# Exploring a nanobody interface with a bacterial NUDIX protein

The target is a bacterial NUDIX domain-containing protein.

Target sequence: MIAKPFALSVKVVVRNTEGEILLLRRAASSRNNAGKWDFPGGKMDAGESLDETLRREIAEETGLSVEPIRVLCTTQSESAKNRIAYLFLEASVEAGEFHLSTEHDAHQWIAAGDLASLDLCPQFLAVAESISQSLLQNQP

Starting nanobody, numbered sequentially along the chain: QVQLVESGGGLVQAEGSLRLSCLVSGDVSFNYAVGWYRQAPGKQREFVARIIGGILTFYADSVRGRFTISKDNSKKTLYLQMGSLQPEDTAVYYCRLRSRTIYWGQGTQVTVSS

Computed backbone of the complex, before any changes:
Amino acid sequence: MIAKPFALSVKVVVRNTEGEILLLRRAASSRNNAGKWDFPGGKMDAGESLDETLRREIAEETGLSVEPIRVLCTTQSESAKNRIAYLFLEASVEAGEFHLSTEHDAHQWIAAGDLASLDLCPQFLAVAESISQSLLQNQP
Amino acid sequence: QVQLVESGGGLVQAEGSLRLSCLVSGDVSFNYAVGWYRQAPGKQREFVARIIGGILTFYADSVRGRFTISKDNSKKTLYLQMGSLQPEDTAVYYCRLRSRTIYWGQGTQVTVSS
Repeated sequence: MIAKPFALSVKVVVRNTEGEILLLRRAASSRNNAGKWDFPGGKMDAGESLDETLRREIAEETGLSVEPIRVLCTTQSESAKNRIAYLFLEASVEAGEFHLSTEHDAHQWIAAGDLASLDLCPQFLAVAESISQSLLQNQP
Repeated sequence: QVQLVESGGGLVQAEGSLRLSCLVSGDVSFNYAVGWYRQAPGKQREFVARIIGGILTFYADSVRGRFTISKDNSKKTLYLQMGSLQPEDTAVYYCRLRSRTIYWGQGTQVTVSS
């Protein structure tokens, strides 16, 4: 039996000044989860730090720069070919003008409480409510 | 009231070391990003290092490999171990906590002489 490859994916809950979060719809051409709503972010490349991955993926996908604030949660997915661990970070917009890359075909800013009702990529369904609760809690 | 109080700055010769501390007091979660920024005379304040969730560390390229950020959650204290110091590291160093609100310390002067 050949061991499946492993990857770490950084997903970023990007907040604007109104406290809304950014979701991106995967393009119809996507190999997996076409048309599903996803968080900005992606797989860490060899030799990158988490900070480098976060900055690269957010800039490539959205044109924005963000300031990371905290770790929200982790989850994982496993297919016949791949294992992926996901690390979710909360971040706020610092700068930039939003634009989509070709990997996505729509975007929206939603209230944190609406996340669990969105047609998200399946691997994120188990953590959607937990993410919403974390974002809505008043923490000092 | 949230307060950040830096200490440990001073005068040091090039290639020397210093350890900065930042005591965080008040009702704020230490799970938020905490870090160090610095400002040299005539320059904009710049990012130095950040730690999130206890062990996720981030560094500016100019200090990577020379500086180490860490924290002690029980003492609510953030540290910056600075090694191989150069005159270009001369600046006021500020502690920052980034929650939904930004909190700054008052700064501590680091001066590196040749």

All structures and outcomes here come from computational predictions of the interface, and none is measured.

## CDR1 and CDR3 beside target E67 to R70

Is the nanobody with S29D, Y32S and R98V worth pursuing for binding?

Prediction: No, it binds far worse than the starting design, our first reference.

In the reference, binder Y32 rests against target I69 and R70. Binder R98 lies against target E67 and I69, forming a salt bridge to E67 and a hydrogen bond to S92, while binder S29 only grazes target P140. The new design has no reliable placement on the target. Losing an aromatic ring and a positive charge is a plausible cause, though the effects cannot be separated.

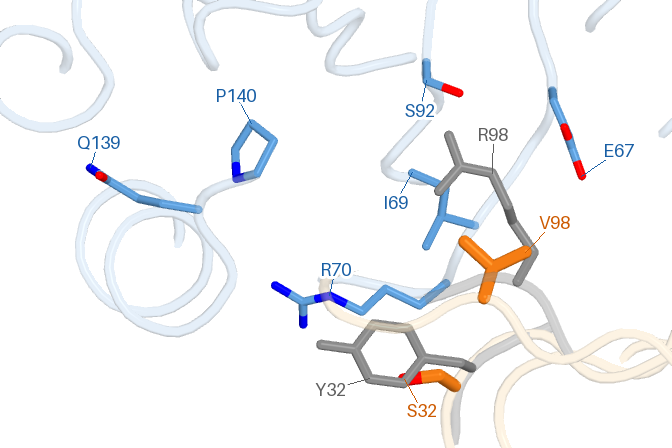
Binder R98V and Y32S near target E67, I69, R70 and S92, with old side chains gray, new ones orange and target residues blue. The close-ups each come from a single predicted structure, whose polar contacts are dashed; the text follows the consensus of the predictions, so the two can differ.

Following Y32H and R98Q, how does the binder compare with the reference?

Prediction: It binds far worse, so the starting design stays.

These replacements are chemically gentler, yet the binding arrangement is again uncertain. Histidine offers a smaller ring to target I69 and R70, and neutral glutamine cannot form a salt bridge with target E67.

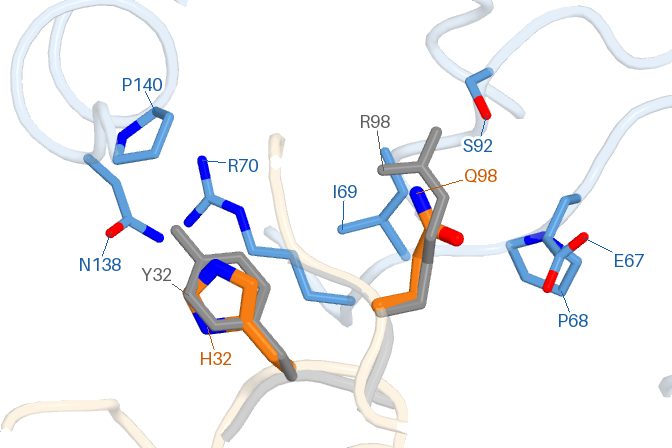
Binder Y32H and R98Q near target E67, I69, R70 and S92.

Can a design with I55F and R100P out-bind the reference?

Prediction: Yes, it can, and it becomes the new reference.

Binder R100 sits close to target R15 and R70, all positively charged. Proline removes the binder's charge there and just brushes target N138, so relief of repulsion is a likely explanation. Binder position 55 makes no consistent contact as either residue, although I55F may still contribute.

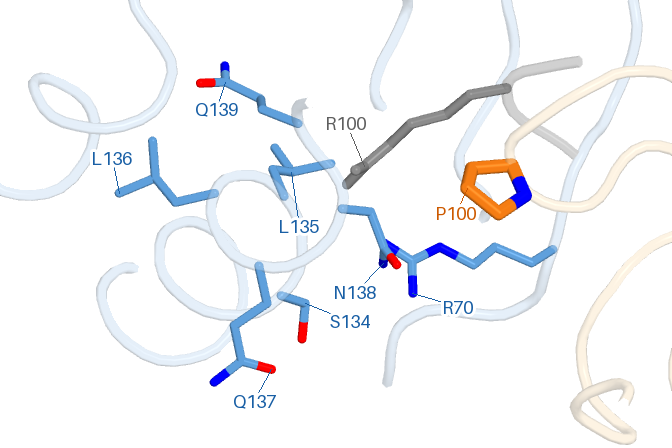
Binder R100P near target R70 and N138.

## CDR2 and the helix around target D51

Do F58Y and Y59R strengthen binding to the target?

Prediction: No, binding gets weaker, and neither is kept.

Binder F58 lies against target D51 and P68, and binder Y59 makes a backbone hydrogen bond to D51. In the new design the nanobody shifts: Y58 keeps only the D51 contact, and R59 has no stable partner. The framework salt bridges from binder D61 to target R55 and from binder R64 to target D51 also disappear, while binder R50 ends up near the like-charged target R55. This wider rearrangement probably explains the loss.

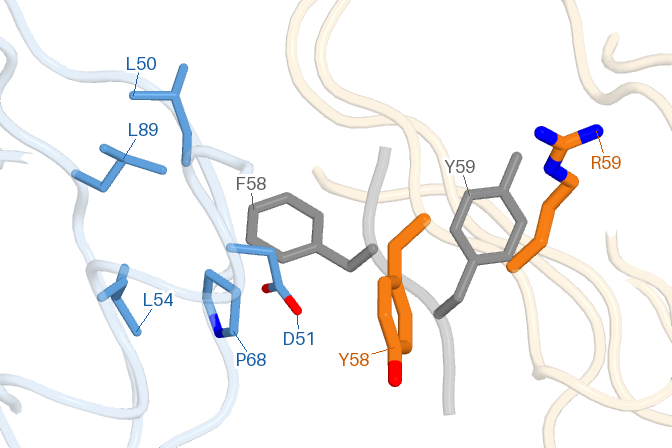
Binder F58Y and Y59R near target L50, D51 and P68.

## The loops around target I69

Suppose N31D and Y32S are introduced. What happens to binding?

Prediction: It probably weakens, so the reference is unchanged.

Binder Y32 covers target I69 and R70 and, in this reference, hydrogen bonds to target N138. Serine does none of this, and binder D31 loses the faint contacts N31 makes with target I69 to V71. The backbone hydrogen bond between binder A33 and target I69 also goes, suggesting that the ring helps position CDR1. New contacts, including a salt bridge from binder R64 to target E52, apparently do not compensate.

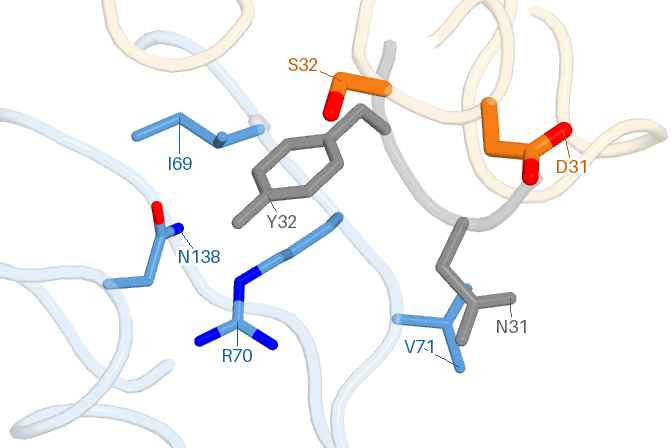
Binder Y32S and N31D near target I69, R70, V71 and N138.

What do Y32H, F58G and R98S do to complex formation?

Prediction: Complex formation is strongly disfavored, and all three are dropped.

Binder H32 retains only target R70, and binder G58 has no side chain to lay against target P68. Binder S98 hydrogen bonds to target E67 but cannot supply a salt bridge. Binder Y59, D61 and R64 also lose their polar links to target D51 and R55. Weakening two parts of the interface together may explain the large drop.

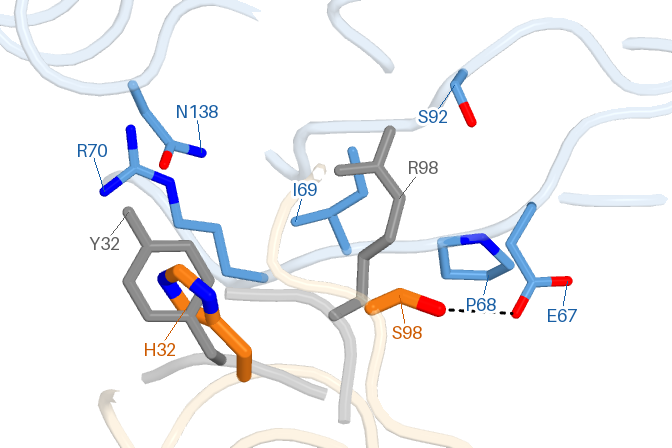
Binder Y32H and R98S near target E67, I69, R70 and N138.

Is the design with S29D and R98G worth pursuing for binding?

Prediction: No, it binds worse and is set aside.

Glycine at binder position 98 gives up the salt bridge to target E67 and most of the contact with target I69. Binder D29 gains only a glancing contact with target N138, so the missing arginine seems the likelier cause.

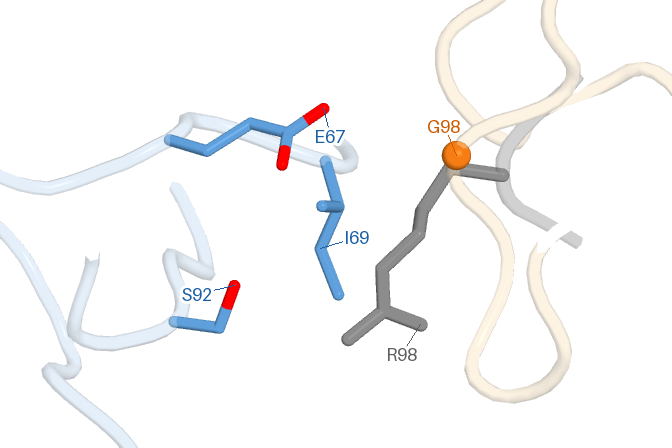
Binder R98G near target E67, I69 and S92.

## CDR1 and CDR2 near target P68 and V71

Following N31F and I52V, how does the binder compare with the reference?

Prediction: It binds worse, and the reference holds.

Despite its size, binder F31 only skims target I69 and R70, and it loses N31's faint contact with target V71. Binder V52 keeps isoleucine's contacts with target P68 and R70 and adds I69. These contacts do not readily explain the loss.

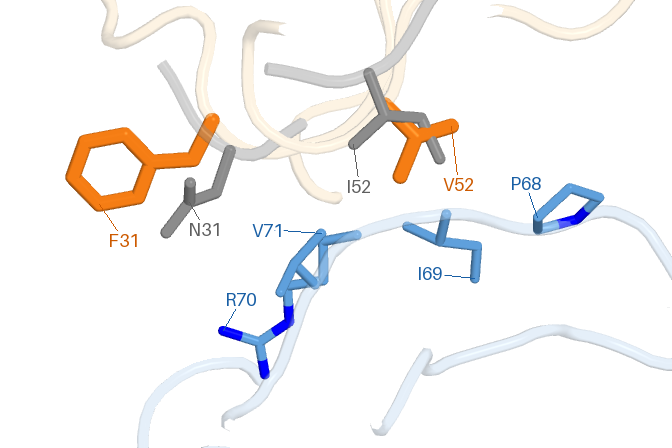
Binder I52V and N31F near target P68, I69, R70 and V71.

Can a design with S29D, N31D and G53L out-bind the reference?

Prediction: Yes, it can, and all three replacements carry forward.

Binder G53 has no regular contact, whereas leucine reaches target V71. Pairing these two nonpolar side chains plausibly drives the gain. Binder D29 has no steady partner, and binder D31 only brushes target R70. Both aspartates also appear in earlier, weaker designs, a reminder that a group's outcome says little about each member.

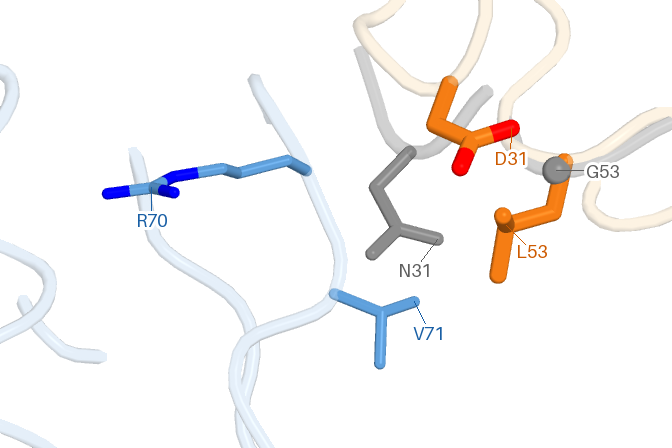
Binder N31D and G53L near target R70 and V71.

## CDR2 facing target L50 to R55

Do F58R and R98Y strengthen binding?

Prediction: No, binding gets much weaker, and both are discarded.

In this reference, binder F58 nestles against target L50, D51 and P68. Arginine keeps D51 but loses the other two, and it brings a positive charge next to target R55. Binder Y59 loses its hydrogen bond and binder D61 its salt bridge. Meanwhile, binder Y98 preserves the contacts with target E67, I69 and S92, except for the salt bridge. Both replacements appear to suit the local charges poorly.

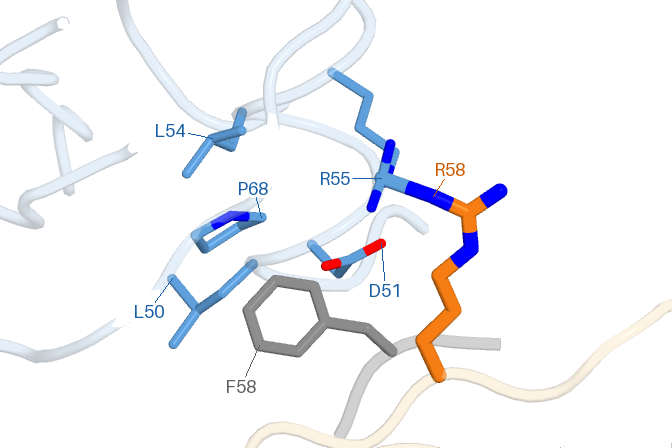
Binder F58R near target L50, D51, R55 and P68.

Suppose L56A is introduced alone. What happens to binding?

Prediction: It probably weakens, so leucine stays.

Binder L56 makes only light contact with target L50, V71 and L89, and alanine keeps just the touch on L50. Binder F58 also loses target L50, although binder I52 gains target I69. This single replacement shows that leucine matters to the prediction, perhaps because it completes a nonpolar patch and supports the nearby ring.

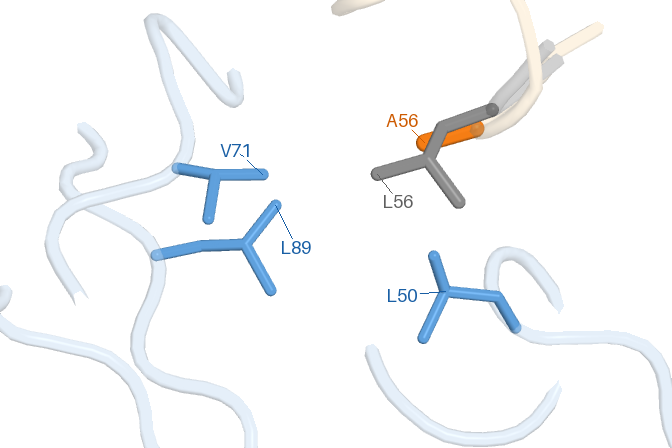
Binder L56A near target L50, V71 and L89.

What do G54T and T101G do to complex formation?

Prediction: Complex formation is favored, and this design becomes the reference.

Neither binder position engages the target consistently, before or after. Binder I52 gains contact with target I69, but that also happens in several weaker designs, so the contacts leave the gain unexplained. A change in loop shape or flexibility is one possibility.

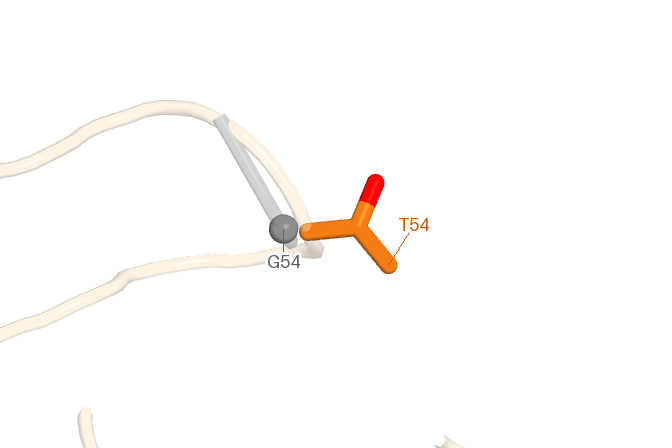
Binder G54T, with no target residue close enough to be drawn.

Is the Y59W design worth pursuing for binding?

Prediction: Yes, it binds better and takes over as the reference.

Both tyrosine and tryptophan at binder position 59 make a backbone hydrogen bond to target D51. The gain belongs to this replacement alone, but the unchanged contact does not explain it. The larger ring might steady this stretch of the nanobody.

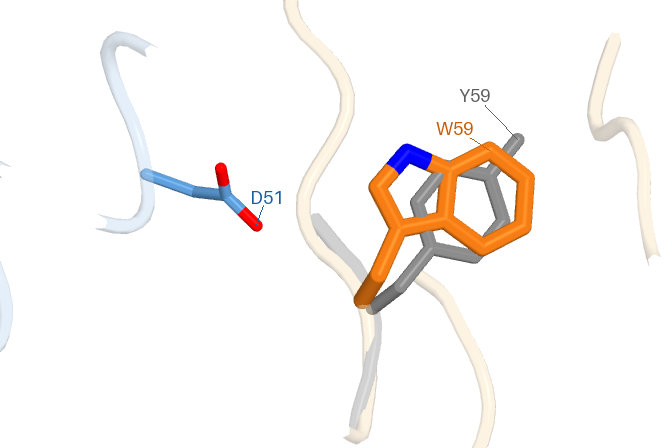
Binder Y59W beside target D51.

## Around target E67 and I69

Following W59Y, R98G and P100N, how does the binder compare with the reference?

Prediction: It binds far worse, and none of the three is kept.

Binder G98 loses the salt bridge to target E67 and the hydrogen bond to target S92, and it scarcely reaches I69. Binder P100 sits against target N138, which asparagine only grazes. Binder Y59 keeps its backbone bond to target D51 but reverses the previous improvement. All three may add to the loss.

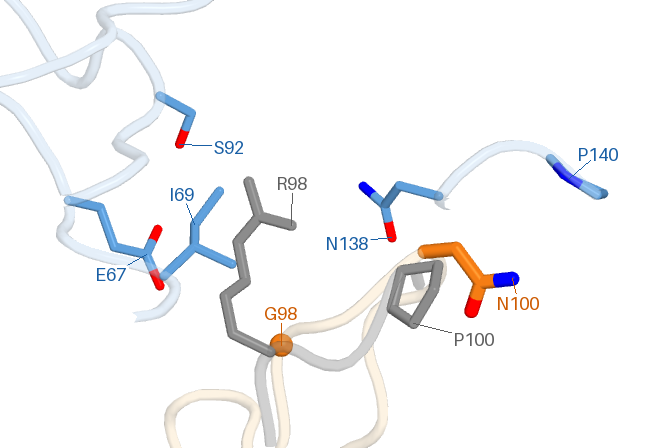
Binder R98G and P100N near target E67, I69, S92 and N138.

Can a design with A33I and R96K out-bind the reference?

Prediction: No, it falls far short, and the reference stands.

Binder A33 lies against target I69, their backbones joined by a hydrogen bond, and binder R96 forms a salt bridge with target E67. After the replacements, no dependable complex emerges. Isoleucine may crowd the backbone pairing, and lysine, though still positive, may lack arginine's reach and hydrogen-bonding geometry. Either or both could be responsible.

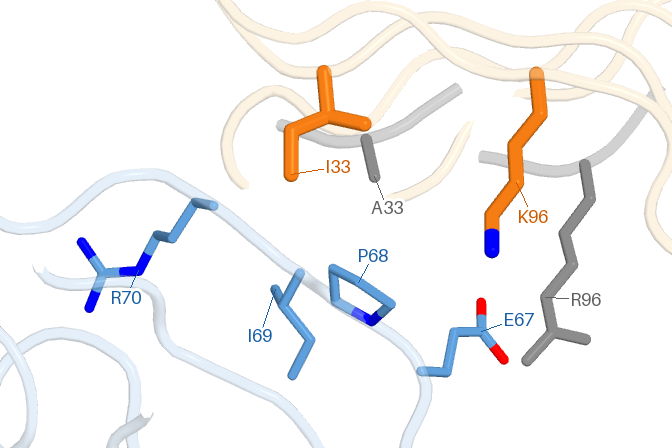
Binder A33I and R96K near target E67, P68, I69 and R70.

## What this target wants from a binder

The best design overall carries S29D, N31D, G53L, G54T, I55F, Y59W, R100P and T101G. It is predicted to bind far better than the start, with a confidently modelled interface.

Final sequence: QVQLVESGGGLVQAEGSLRLSCLVSGDVDFDYAVGWYRQAPGKQREFVARIILTFLTFWADSVRGRFTISKDNSKKTLYLQMGSLQPEDTAVYYCRLRSPGIYWGQGTQVTVSS

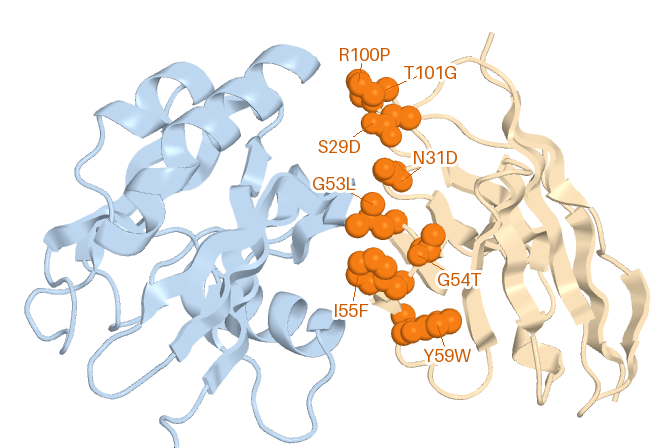
The whole final complex, with the target pale blue, the binder pale orange and side chains that differ from the start as orange spheres.

Along the target strand from E67 to V71, the predictions favor arginines at binder positions 96 and 98 to pair with E67. They also favor tyrosine at binder 32, covering target I69 and R70, and a small alanine at binder 33, where the backbones meet. Every design that replaces one of these fares worse, although none tests such a replacement alone.

Around target L50, P68 and V71, the predictions favor substantial nonpolar side chains: binder I52, L53, L56 and F58. At the target helix, binder W59 makes a backbone hydrogen bond to D51, while the binder's framework supplies salt bridges, from D61 to target R55 and from R64 to target D51 and E52. The preferences for binder L56 over alanine and W59 over tyrosine have the most direct support.

The predictions argue against trimming these contact residues or removing the positive charge facing target E67. They also suggest avoiding bulk at binder position 33, and keeping positive charge away from binder positions 58 and 100, where the target presents arginines of its own.